A minibinder for L-rhamnose mutarotase, round by round

The surface this binder covers is made mostly of a helix, a short stretch of strand and the loop that follows it, with charged and nonpolar side chains mixed together. It belongs to L-rhamnose mutarotase from Microbacteriaceae, and the sequence here may be just one domain of that protein.

Target sequence: MRVALHSMIIGGAVEGYVTHHADIPEELRVLFREAGIADWTIWRSGLHLFHLVECDDFAHAMSIVQPHPANERWQRNIGRFVDGFFGPDGEVAFSPIERVWSMKGQLSGSE

The starting design, an 83-residue minibinder: LKALYAELRNAIRAARRANGITVMLGKAELQPDGLGSQGLTLFLPTGKVVRIEVREPTKEALTREAIRALREAVERFEREARQ

A model of the two together, with the target as the first chain:
Amino acid sequence: MRVALHSMIIGGAVEGYVTHHADIPEELRVLFREAGIADWTIWRSGLHLFHLVECDDFAHAMSIVQPHPANERWQRNIGRFVDGFFGPDGEVAFSPIERVWSMKGQLSGSE
Amino acid sequence: LKALYAELRNAIRAARRANGITVMLGKAELQPDGLGSQGLTLFLPTGKVVRIEVREPTKEALTREAIRALREAVERFEREARQ
């Protein structure tokens, strides 16, 4: 499954955010793979960040990742640059945003 | 409910700006018992980690309790820092 997330960078923190993602710790990458995360891509537009997560089961993967010490170390390191995550209706929470349309989803007989 | 989300966002920003506290929110989900839960992890500038879990039956109640719990934890930190 593919899951989209929206987060924001704190004003003035773009360089710090981008620099820290140049070298994601191996312990975090191993954790993601063990949790069933096949890929995680982040795009930036101004202070807005858009994530695409490819995984087997996002809710399950996050139940493994979020409490894990490797993720908490990473969140402490990166959290100083991040203004938070935002859901589809303005929720201030770690919530997937709405998939409005997918060409692959439509072609697979999902209408 | 939008006003409560804005208040929570402002409380998180205030904690970071005034005290150097980074706040990370987990995913809020409804549990089988009808209560939702929301985790908050506070990374204090001292190196300590404070973990809070709030449980309430609605998104509005979860958000209100998250704000209250966050403010209480920040006030505790500020009180200890003055000593």
């Amino acid at each position: 499954m593919r899951v989209a997330l929206h987060s924001m960078i704190i004003g003035g923190a773009v360089e710090g955010y981008v620099t820290h993602h140049a070298d994601i710790p191996e312990e975090l990458r191993v954790l993601f793979r063990e949790a069933g995360i096949a890929d995680w891509t982040i795009w930036r537009s101004g202070l807005h960040l858009f994530h695409l997560v490819e995984c087997d089961d996002f809710a399950h993967a996050m139940s493994i990742v979020q409490p894990h010490p490797a993720n908490e170390r990473w969140q402490r390191n990166i959290g100083r640059f991040v203004d938070g995550f935002f859901g589809p209706d303005g929720e201030v929470a770690f919530s997937p945003i709405e998939r409005v349309w997918s060409m692959k989803g439509q072609l697979s007989g999902s209408e | 409910l939008k006003a409560l989300y804005a208040e929570l966002r402002n409380a998180i920003r205030a904690a970071r700006r005034a005290n150097g506290i980074t706040v990370m929110l987990g995913k809020a989900e409804l549990q089988p018992d009808g209560l939702g839960s929301q985790g908050l992890t506070l990374f204090l500038p001292t190196g300590k980690v404070v973990r809070i879990e709030v449980r309430e039956p609605t998104k509005e109640a979860l958000t209100r309790e998250a704000i209250r719990a966050l403010r209480e934890a920040v006030e505790r930190f500020e009180r200890e820092a003055r000593q």

Every structure and every effect on binding below is computed, not measured. Each round mutates the binder that is the running best. At first that is the starting design, which cannot be placed on the target with confidence.

Problem, round 1. Binder Tyr5 sits in the first helix, with no contacts that can be assigned yet. Is Tyr5Asn predicted to make the binder stickier?

Solution. No, it is predicted to be about equally sticky. The variant has no reliable placement either, so the comparison says little about this position. The starting design remains the running best.

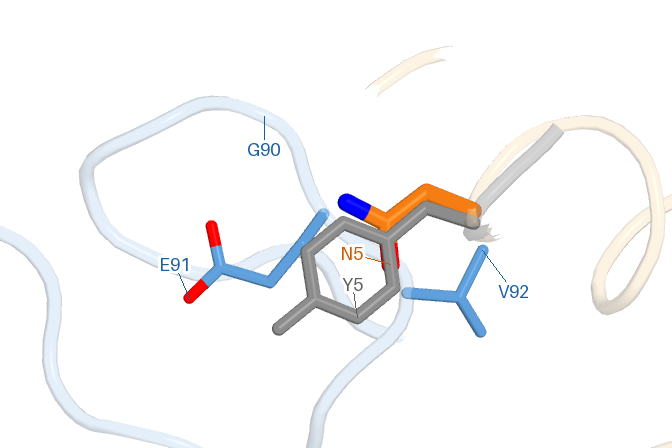
Tyr5Asn, with the old side chain in gray, the new one in orange, and target Gly90, Glu91 and Val92 in blue. These views use one predicted model apiece and draw its polar contacts as dashes; the text follows the consensus of the predictions, so the two can differ.

Problem, round 2. Binder Val49, in the third strand, also has no assignable contacts. Is Val49Thr modelled as affinity-enhancing, affinity-reducing or neutral?

Solution. Affinity-enhancing, in the model. The binder now takes a definite position, with Thr49 hydrogen bonding to target Arg76. Threonine keeps valine's branched, strand-friendly shape but swaps a methyl for a hydroxyl, which probably suits this charged part of the target helix. Thr49 is carried forward.

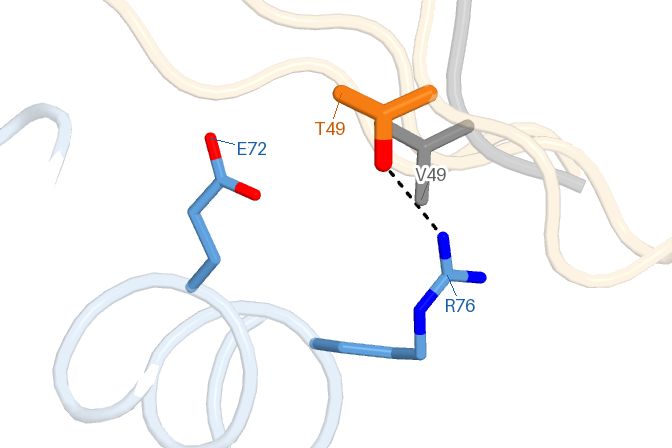
Val49Thr beside target Glu72 and Arg76.

Problem, round 3. Farther along the third strand, binder Arg51 forms a salt bridge with target Glu72. What verdict describes the predicted effect of Arg51Trp on binding?

Solution. Decline. The predicted drop is large, and the binder no longer docks reliably. Tryptophan is bulky and uncharged, so the likely cost is the lost charge pairing, perhaps with some crowding. Arg51 stays.

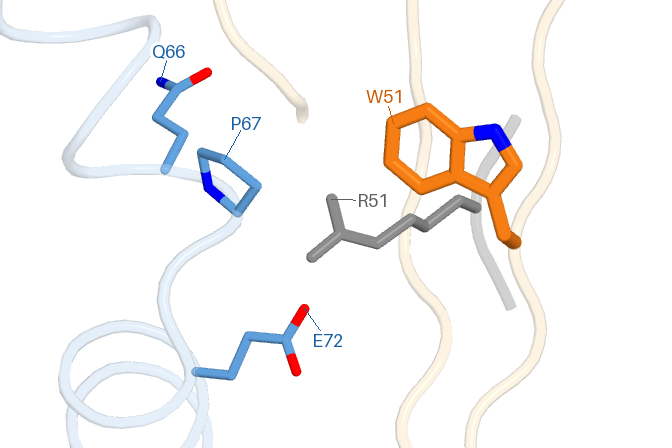
Arg51Trp with target Gln66, Pro67 and Glu72.

Problem, round 4. Binder Arg9, in the first helix, makes a salt bridge to target Asp83 and rests against target Phe86. Binder Met24, in the first strand, leans on target Gln75. Are Arg9Val and Met24His together expected to make the binder stickier?

Solution. No, the prediction is far less sticky, with no trustworthy placement. Valine gives up a charge, and histidine puts a polar ring where a flexible, oily chain was. Either could be responsible, and neither is kept.

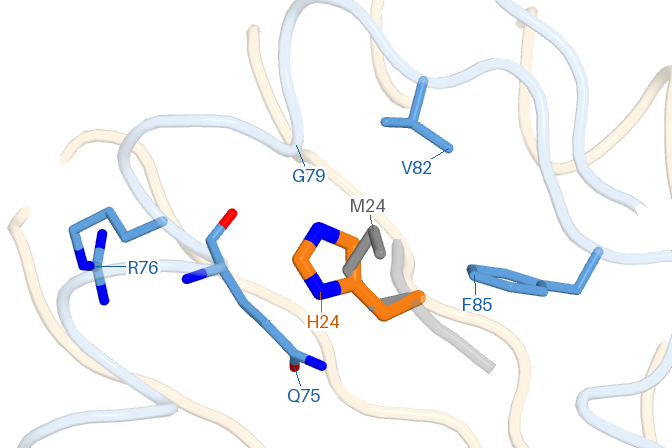
Met24His laid onto the earlier design's pose, near target Gln75, Arg76, Gly79, Val82 and Phe85.

Problem, round 5. Binder Lys48, in the third strand, hydrogen bonds to target Arg76 through its backbone. Does Lys48Gln enhance predicted affinity, reduce it or leave it alone?

Solution. It is predicted to be neutral. Gln48 makes the same backbone bond, which suggests that the lysine's charge adds little here. The running best is unchanged.

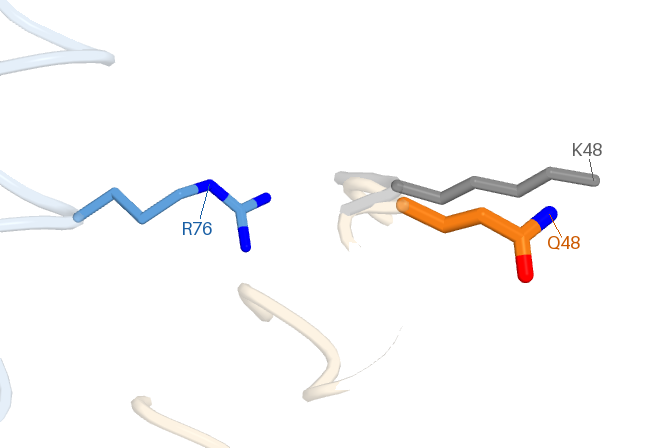
Lys48Gln next to target Arg76.

Problem, round 6. Binder Leu44, in the second strand, also offers its backbone to target Arg76 for a hydrogen bond. What is the computed binding consequence of Leu44Phe?

Solution. None. Phe44 has no consistent contact with the target, yet predicted binding is about the same. Possibly the binder's other links to target Arg76 are enough. Leu44 is retained.

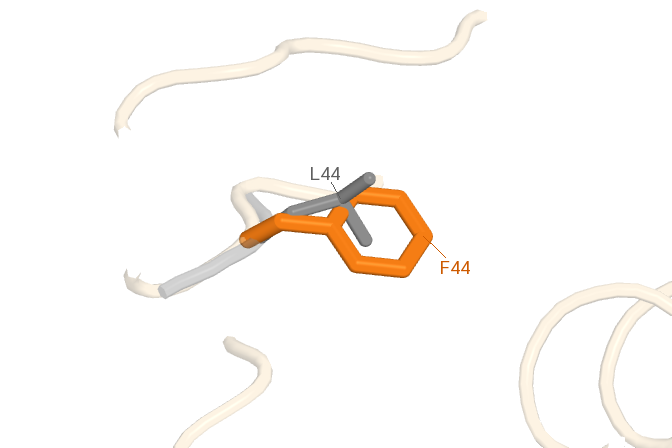
Leu44Phe, with no target residue near enough to be drawn.

Problem, round 7. Binder Leu25, in the first strand, lies against target Val92 and Ala93, while binder Lys48 has its backbone bond to target Arg76. Do Leu25Met and Lys48Trp make the modelled binder stickier?

Solution. No, it is modelled as much less sticky, and its position becomes uncertain. The longer methionine may fit poorly against the target loop, or tryptophan may crowd a spot that accepted glutamine. The pair cannot be separated, and both are dropped.

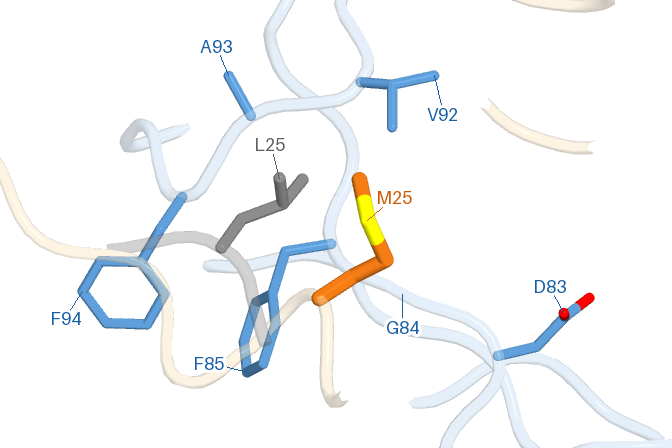
Leu25Met laid onto the earlier design's pose, with target residues including Phe85, Val92, Ala93 and Phe94.

Problem, round 8. Binder Arg13, in the first helix, pairs its charge with target Asp83. Binder Phe43, in the second strand, lies across target Glu72, Gln75 and Arg76. Is Arg13Ile with Phe43Gln predicted to be affinity-enhancing, affinity-reducing or neutral?

Solution. Strongly affinity-reducing, by prediction, and no dependable complex emerges. The variant removes both a salt bridge and a ring that covered the target helix, so either loss could explain it. The running best stands.

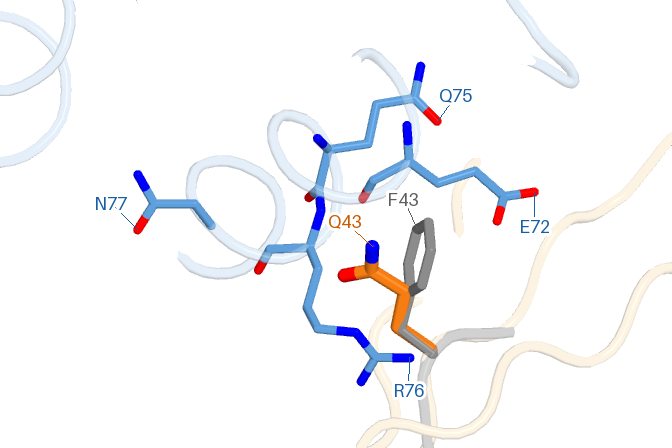
Phe43Gln laid onto the earlier design's pose, beside target Glu72, Gln75, Arg76 and Asn77.

Problem, round 9. Binder Arg9 contacts target Asp83 and Phe86, and binder Ala28, in a loop, only grazes target Phe94. Which word sums up the expected effect of Arg9Gly plus Ala28Leu on binding?

Solution. None, or nearly so, in the prediction. Gly9 just brushes target Val92, and Leu28 finds no lasting partner. Binder Tyr5 also loses touch with target Gly90 and Val92, as does binder Leu25 with target Ala93. The contacts do not explain why this costs so little, but Arg9 appears dispensable here. Neither mutation is kept.

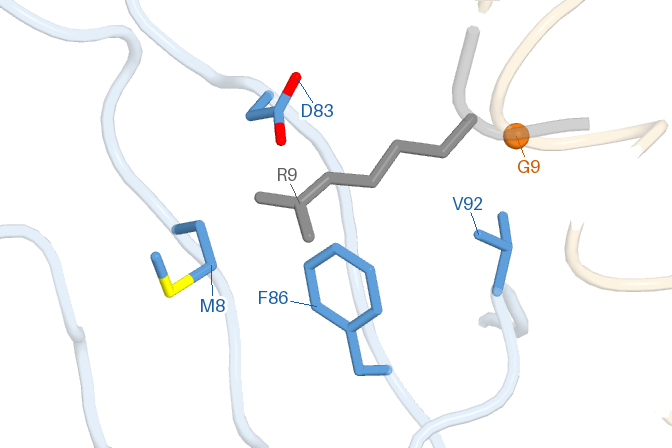
Arg9Gly with target Met8, Asp83, Phe86 and Val92.

Problem, round 10. Binder Leu25 rests on Val92 and Ala93 in the target loop. Is Leu25Val predicted to make the binder stickier?

Solution. Yes, the prediction is far stickier. Val25 keeps those contacts and adds a main-chain hydrogen bond with the backbone of target Phe94. Binder Met24 now nestles against target Phe85 and Phe94, and binder Thr49 gains a hydrogen bond to target Glu72. Valine is shorter than leucine and favors strand geometry, so it plausibly lets the two backbones approach and the neighbors settle in. Val25 joins Thr49 in the running best.

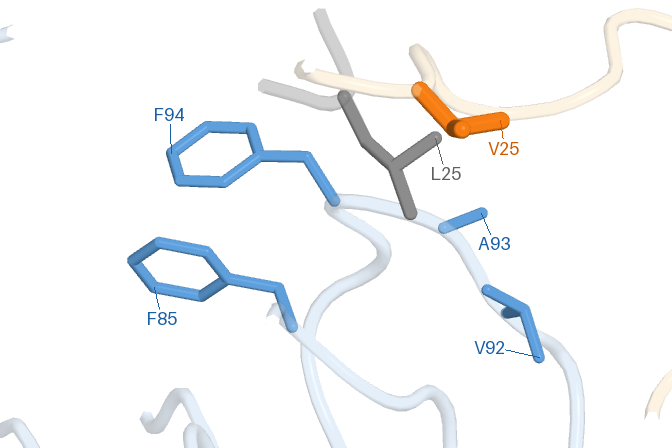
Leu25Val among target Phe85, Val92, Ala93 and Phe94.

Problem, round 11. Binder Met24 touches target Phe85 and Phe94, while binder Val25 touches target Val92 and Ala93 and bonds to the target Phe94 backbone. Is Met24Tyr with Val25Ala computed to be affinity-enhancing, affinity-reducing or neutral?

Solution. Affinity-reducing, as computed. Tyr24 stays against the phenylalanines and hydrogen bonds to target Gln66, and binder Lys27 reaches target Ser95. Ala25 keeps the backbone bond but loses valine's packing. Binder Thr49 also lets go of target Glu72, and binder Arg51 of target Pro67. Alanine may be too small, or tyrosine may nudge the sheet out of place. Met24 and Val25 stay.

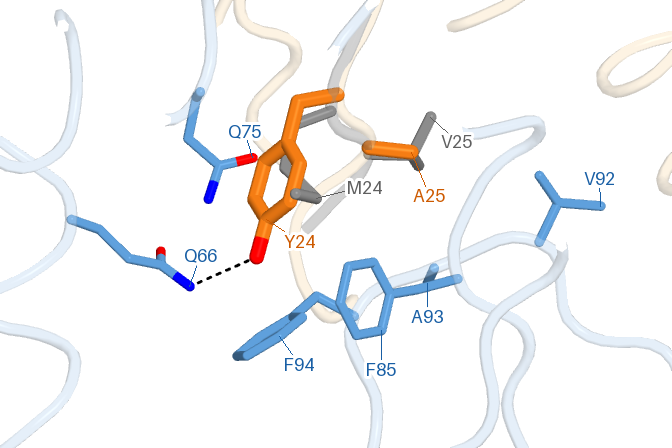
Met24Tyr and Val25Ala with target Gln66, Gln75, Phe85, Val92, Ala93 and Phe94.

Problem, round 12. The ring of binder Phe43 covers target Glu72, Gln75 and Arg76. What is the predicted binding consequence of Phe43Trp?

Solution. None. Predicted binding hardly moves, and Trp43 covers the same residues. These polar target side chains have hydrocarbon stems, which apparently accept either ring. The running best keeps Phe43.

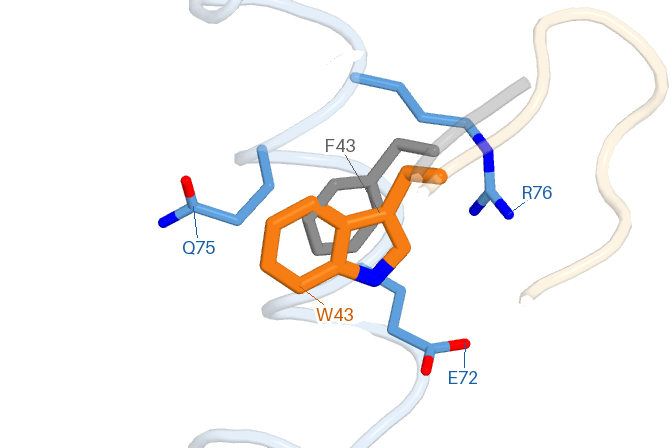
Phe43Trp against target Glu72, Gln75 and Arg76.

Problem, round 13. Binder Arg9 bridges to target Asp83 and touches target Phe86, while binder Phe43 sits on the target helix as before. Are Arg9His and Phe43Tyr expected to make the binder stickier?

Solution. Yes, it is expected to be stickier. His9 hydrogen bonds to both the side chain and the backbone of target Asp83, and fits against target Phe86 and Val92. Tyr43 contacts target Glu72 and Gln75, though no longer Arg76. Binder Lys27 picks up target Ser95, while binder Tyr5 leaves target Val92. Histidine's compact ring may help by combining hydrogen bonding with packing, but the gain belongs to the pair. Both are carried forward.

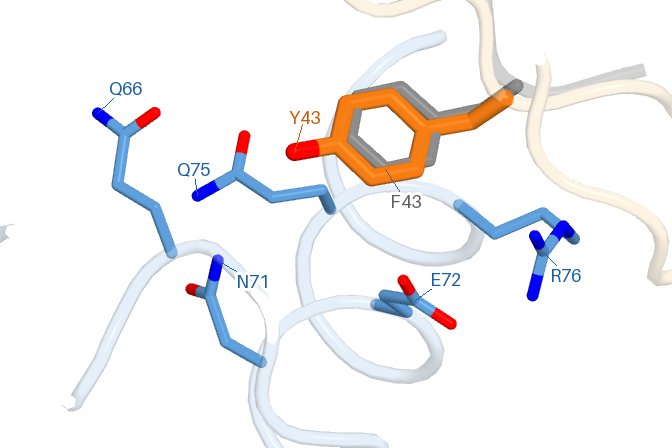
Phe43Tyr with target Gln66, Asn71, Glu72, Gln75 and Arg76.

Problem, round 14. Binder Tyr43 lies on target Glu72 and Gln75, and its neighbor Leu44 makes a backbone bond to target Arg76. Do Tyr43Asp and Leu44Glu enhance modelled affinity, reduce it or leave it unchanged?

Solution. They sharply reduce modelled affinity, leaving no clear binding arrangement. The ring is gone, and the new negative charges could repel target Glu72 or unsettle the binder's second strand. Both are discarded.

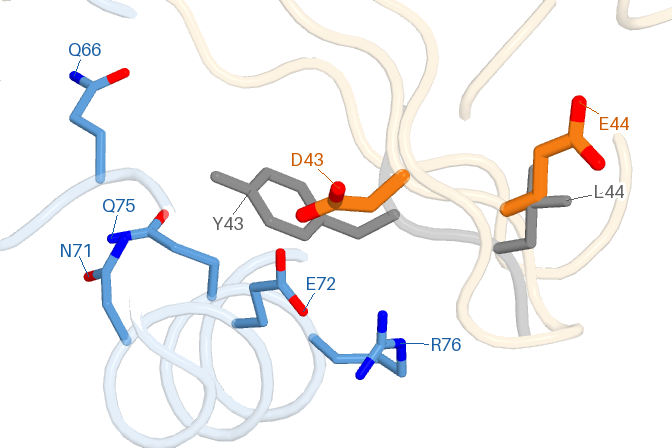
Tyr43Asp and Leu44Glu laid onto the earlier design's pose, near target Gln66, Asn71, Glu72, Gln75 and Arg76.

Problem, round 15. Binder His9 engages target Asp83, Phe86 and Val92, and binder Thr22, in the first strand, sits against target Gly79. What verdict fits the computed effect of His9Arg with Thr22Asn on binding?

Solution. Decline. The computed loss is steep, and the binder cannot be placed reliably. Arginine at position 9 was compatible with earlier complexes, so suspicion falls on Asn22, which lacks threonine's strand-favoring branch, although it is not tested alone. The running best holds.

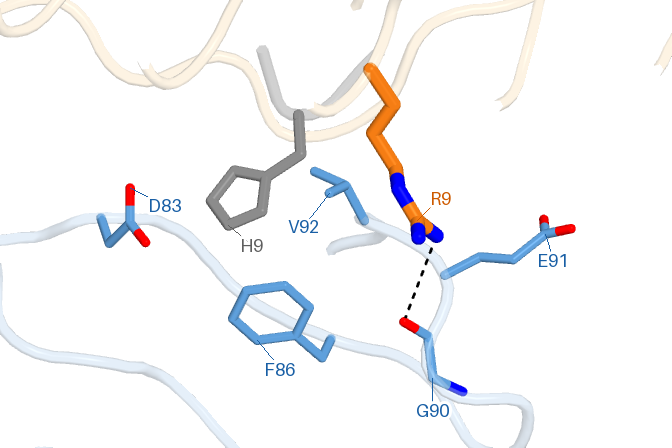
His9Arg with target Asp83, Phe86, Gly90, Glu91 and Val92.

Problem, round 16. Binder Gly26, in the loop after the first strand, makes only glancing contact with target Ala93 and Phe94. Is Gly26Ile predicted to make the binder stickier?

Solution. No, it is predicted to be far less sticky, with no settled position on the target. Light contact need not mean spare room. Isoleucine may push the backbones apart beside binder Val25, or the loop may need a bend that glycine makes easily. Gly26 stays.

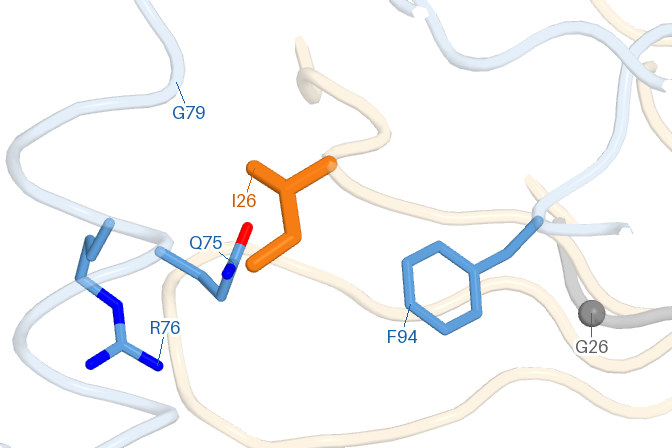
Gly26Ile laid onto the earlier design's pose, with target Gln75, Arg76, Gly79 and Phe94.

Problem, round 17. Binder Thr22 meets target Gly79, and binder Val25 runs along target Val92, Ala93 and Phe94. Is Thr22Ser with Val25Phe expected to be affinity-enhancing, affinity-reducing or neutral?

Solution. The expectation is strongly affinity-reducing, and no convincing complex forms. Phenylalanine is probably too large for a site that prefers valine to leucine, though losing threonine's methyl group may also matter. Neither is adopted.

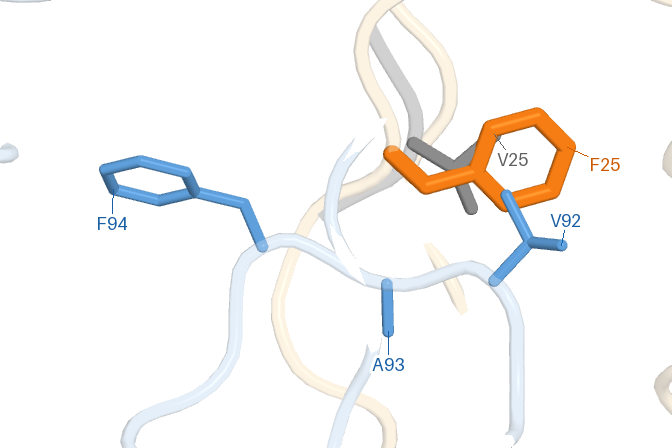
Val25Phe beside target Val92, Ala93 and Phe94.

Problem, round 18. Binder Tyr5 rests on target Gly90 and Glu91, and binder Tyr43 on target Glu72 and Gln75. What do Tyr5Asn and Tyr43Asn do to predicted binding?

Solution. Decline. The predicted fall is large, although the binder still docks. Asn5 touches target Glu91 and hydrogen bonds to the target Val92 backbone, Asn43 shifts to target Arg76, and binder Lys59 loses its salt bridge to target Glu91. Small amides likely cannot replace the surface the rings covered. Round 1 does not clear Tyr5Asn, since that design had no reliable interface to lose. Both tyrosines stay.

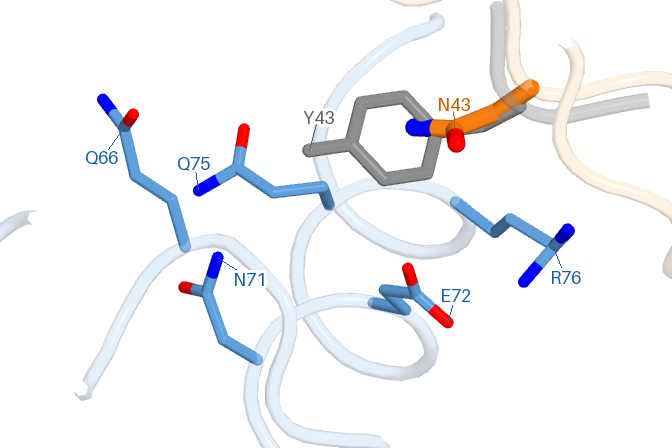
Tyr43Asn with target Gln66, Asn71, Glu72, Gln75 and Arg76.

The overall best is the design from round 13, carrying Arg9His, Leu25Val, Phe43Tyr and Val49Thr. It is predicted to bind far better than the start, with a confidently modelled interface.

Its sequence: LKALYAELHNAIRAARRANGITVMVGKAELQPDGLGSQGLTLYLPTGKTVRIEVREPTKEALTREAIRALREAVERFEREARQ

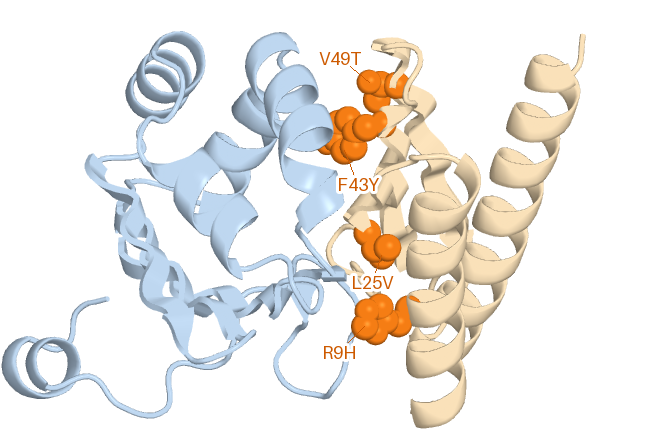
The whole final complex, with the target in pale blue, the binder in pale orange and the side chains that differ from the start as orange spheres.

Along the target helix, the predictions favor polar partners beside an aromatic ring. Binder Thr49 offers a hydroxyl near target Glu72 and Arg76, and binder Arg51 supplies a positive charge for target Glu72. Binder position 43 accepts phenylalanine, tryptophan or tyrosine. Binder residues 44, 47 and 48 hold target Arg76 through their backbones, and positions 44 and 48 tolerate some change of side chain.

Along the target's strand and loop, they favor a close fit: valine at binder position 25, glycine at 26, and Met24 against target Phe85 and Phe94. Binder Thr22 covers target Gly79 nearby. Target Asp83 is met by hydrogen bond donors and positive charges from binder His9, Arg13 and Arg16, while binder Tyr5, Leu8 and Lys59 engage the target from Gly90 to Val92.

The clearest things to avoid are isoleucine's bulk at binder position 26 and trading Arg51 for tryptophan. On the weaker evidence of paired mutations, the predictions also disfavor small polar or acidic residues at binder position 43, side chains larger or smaller than valine at 25, and replacing Thr22 or Met24.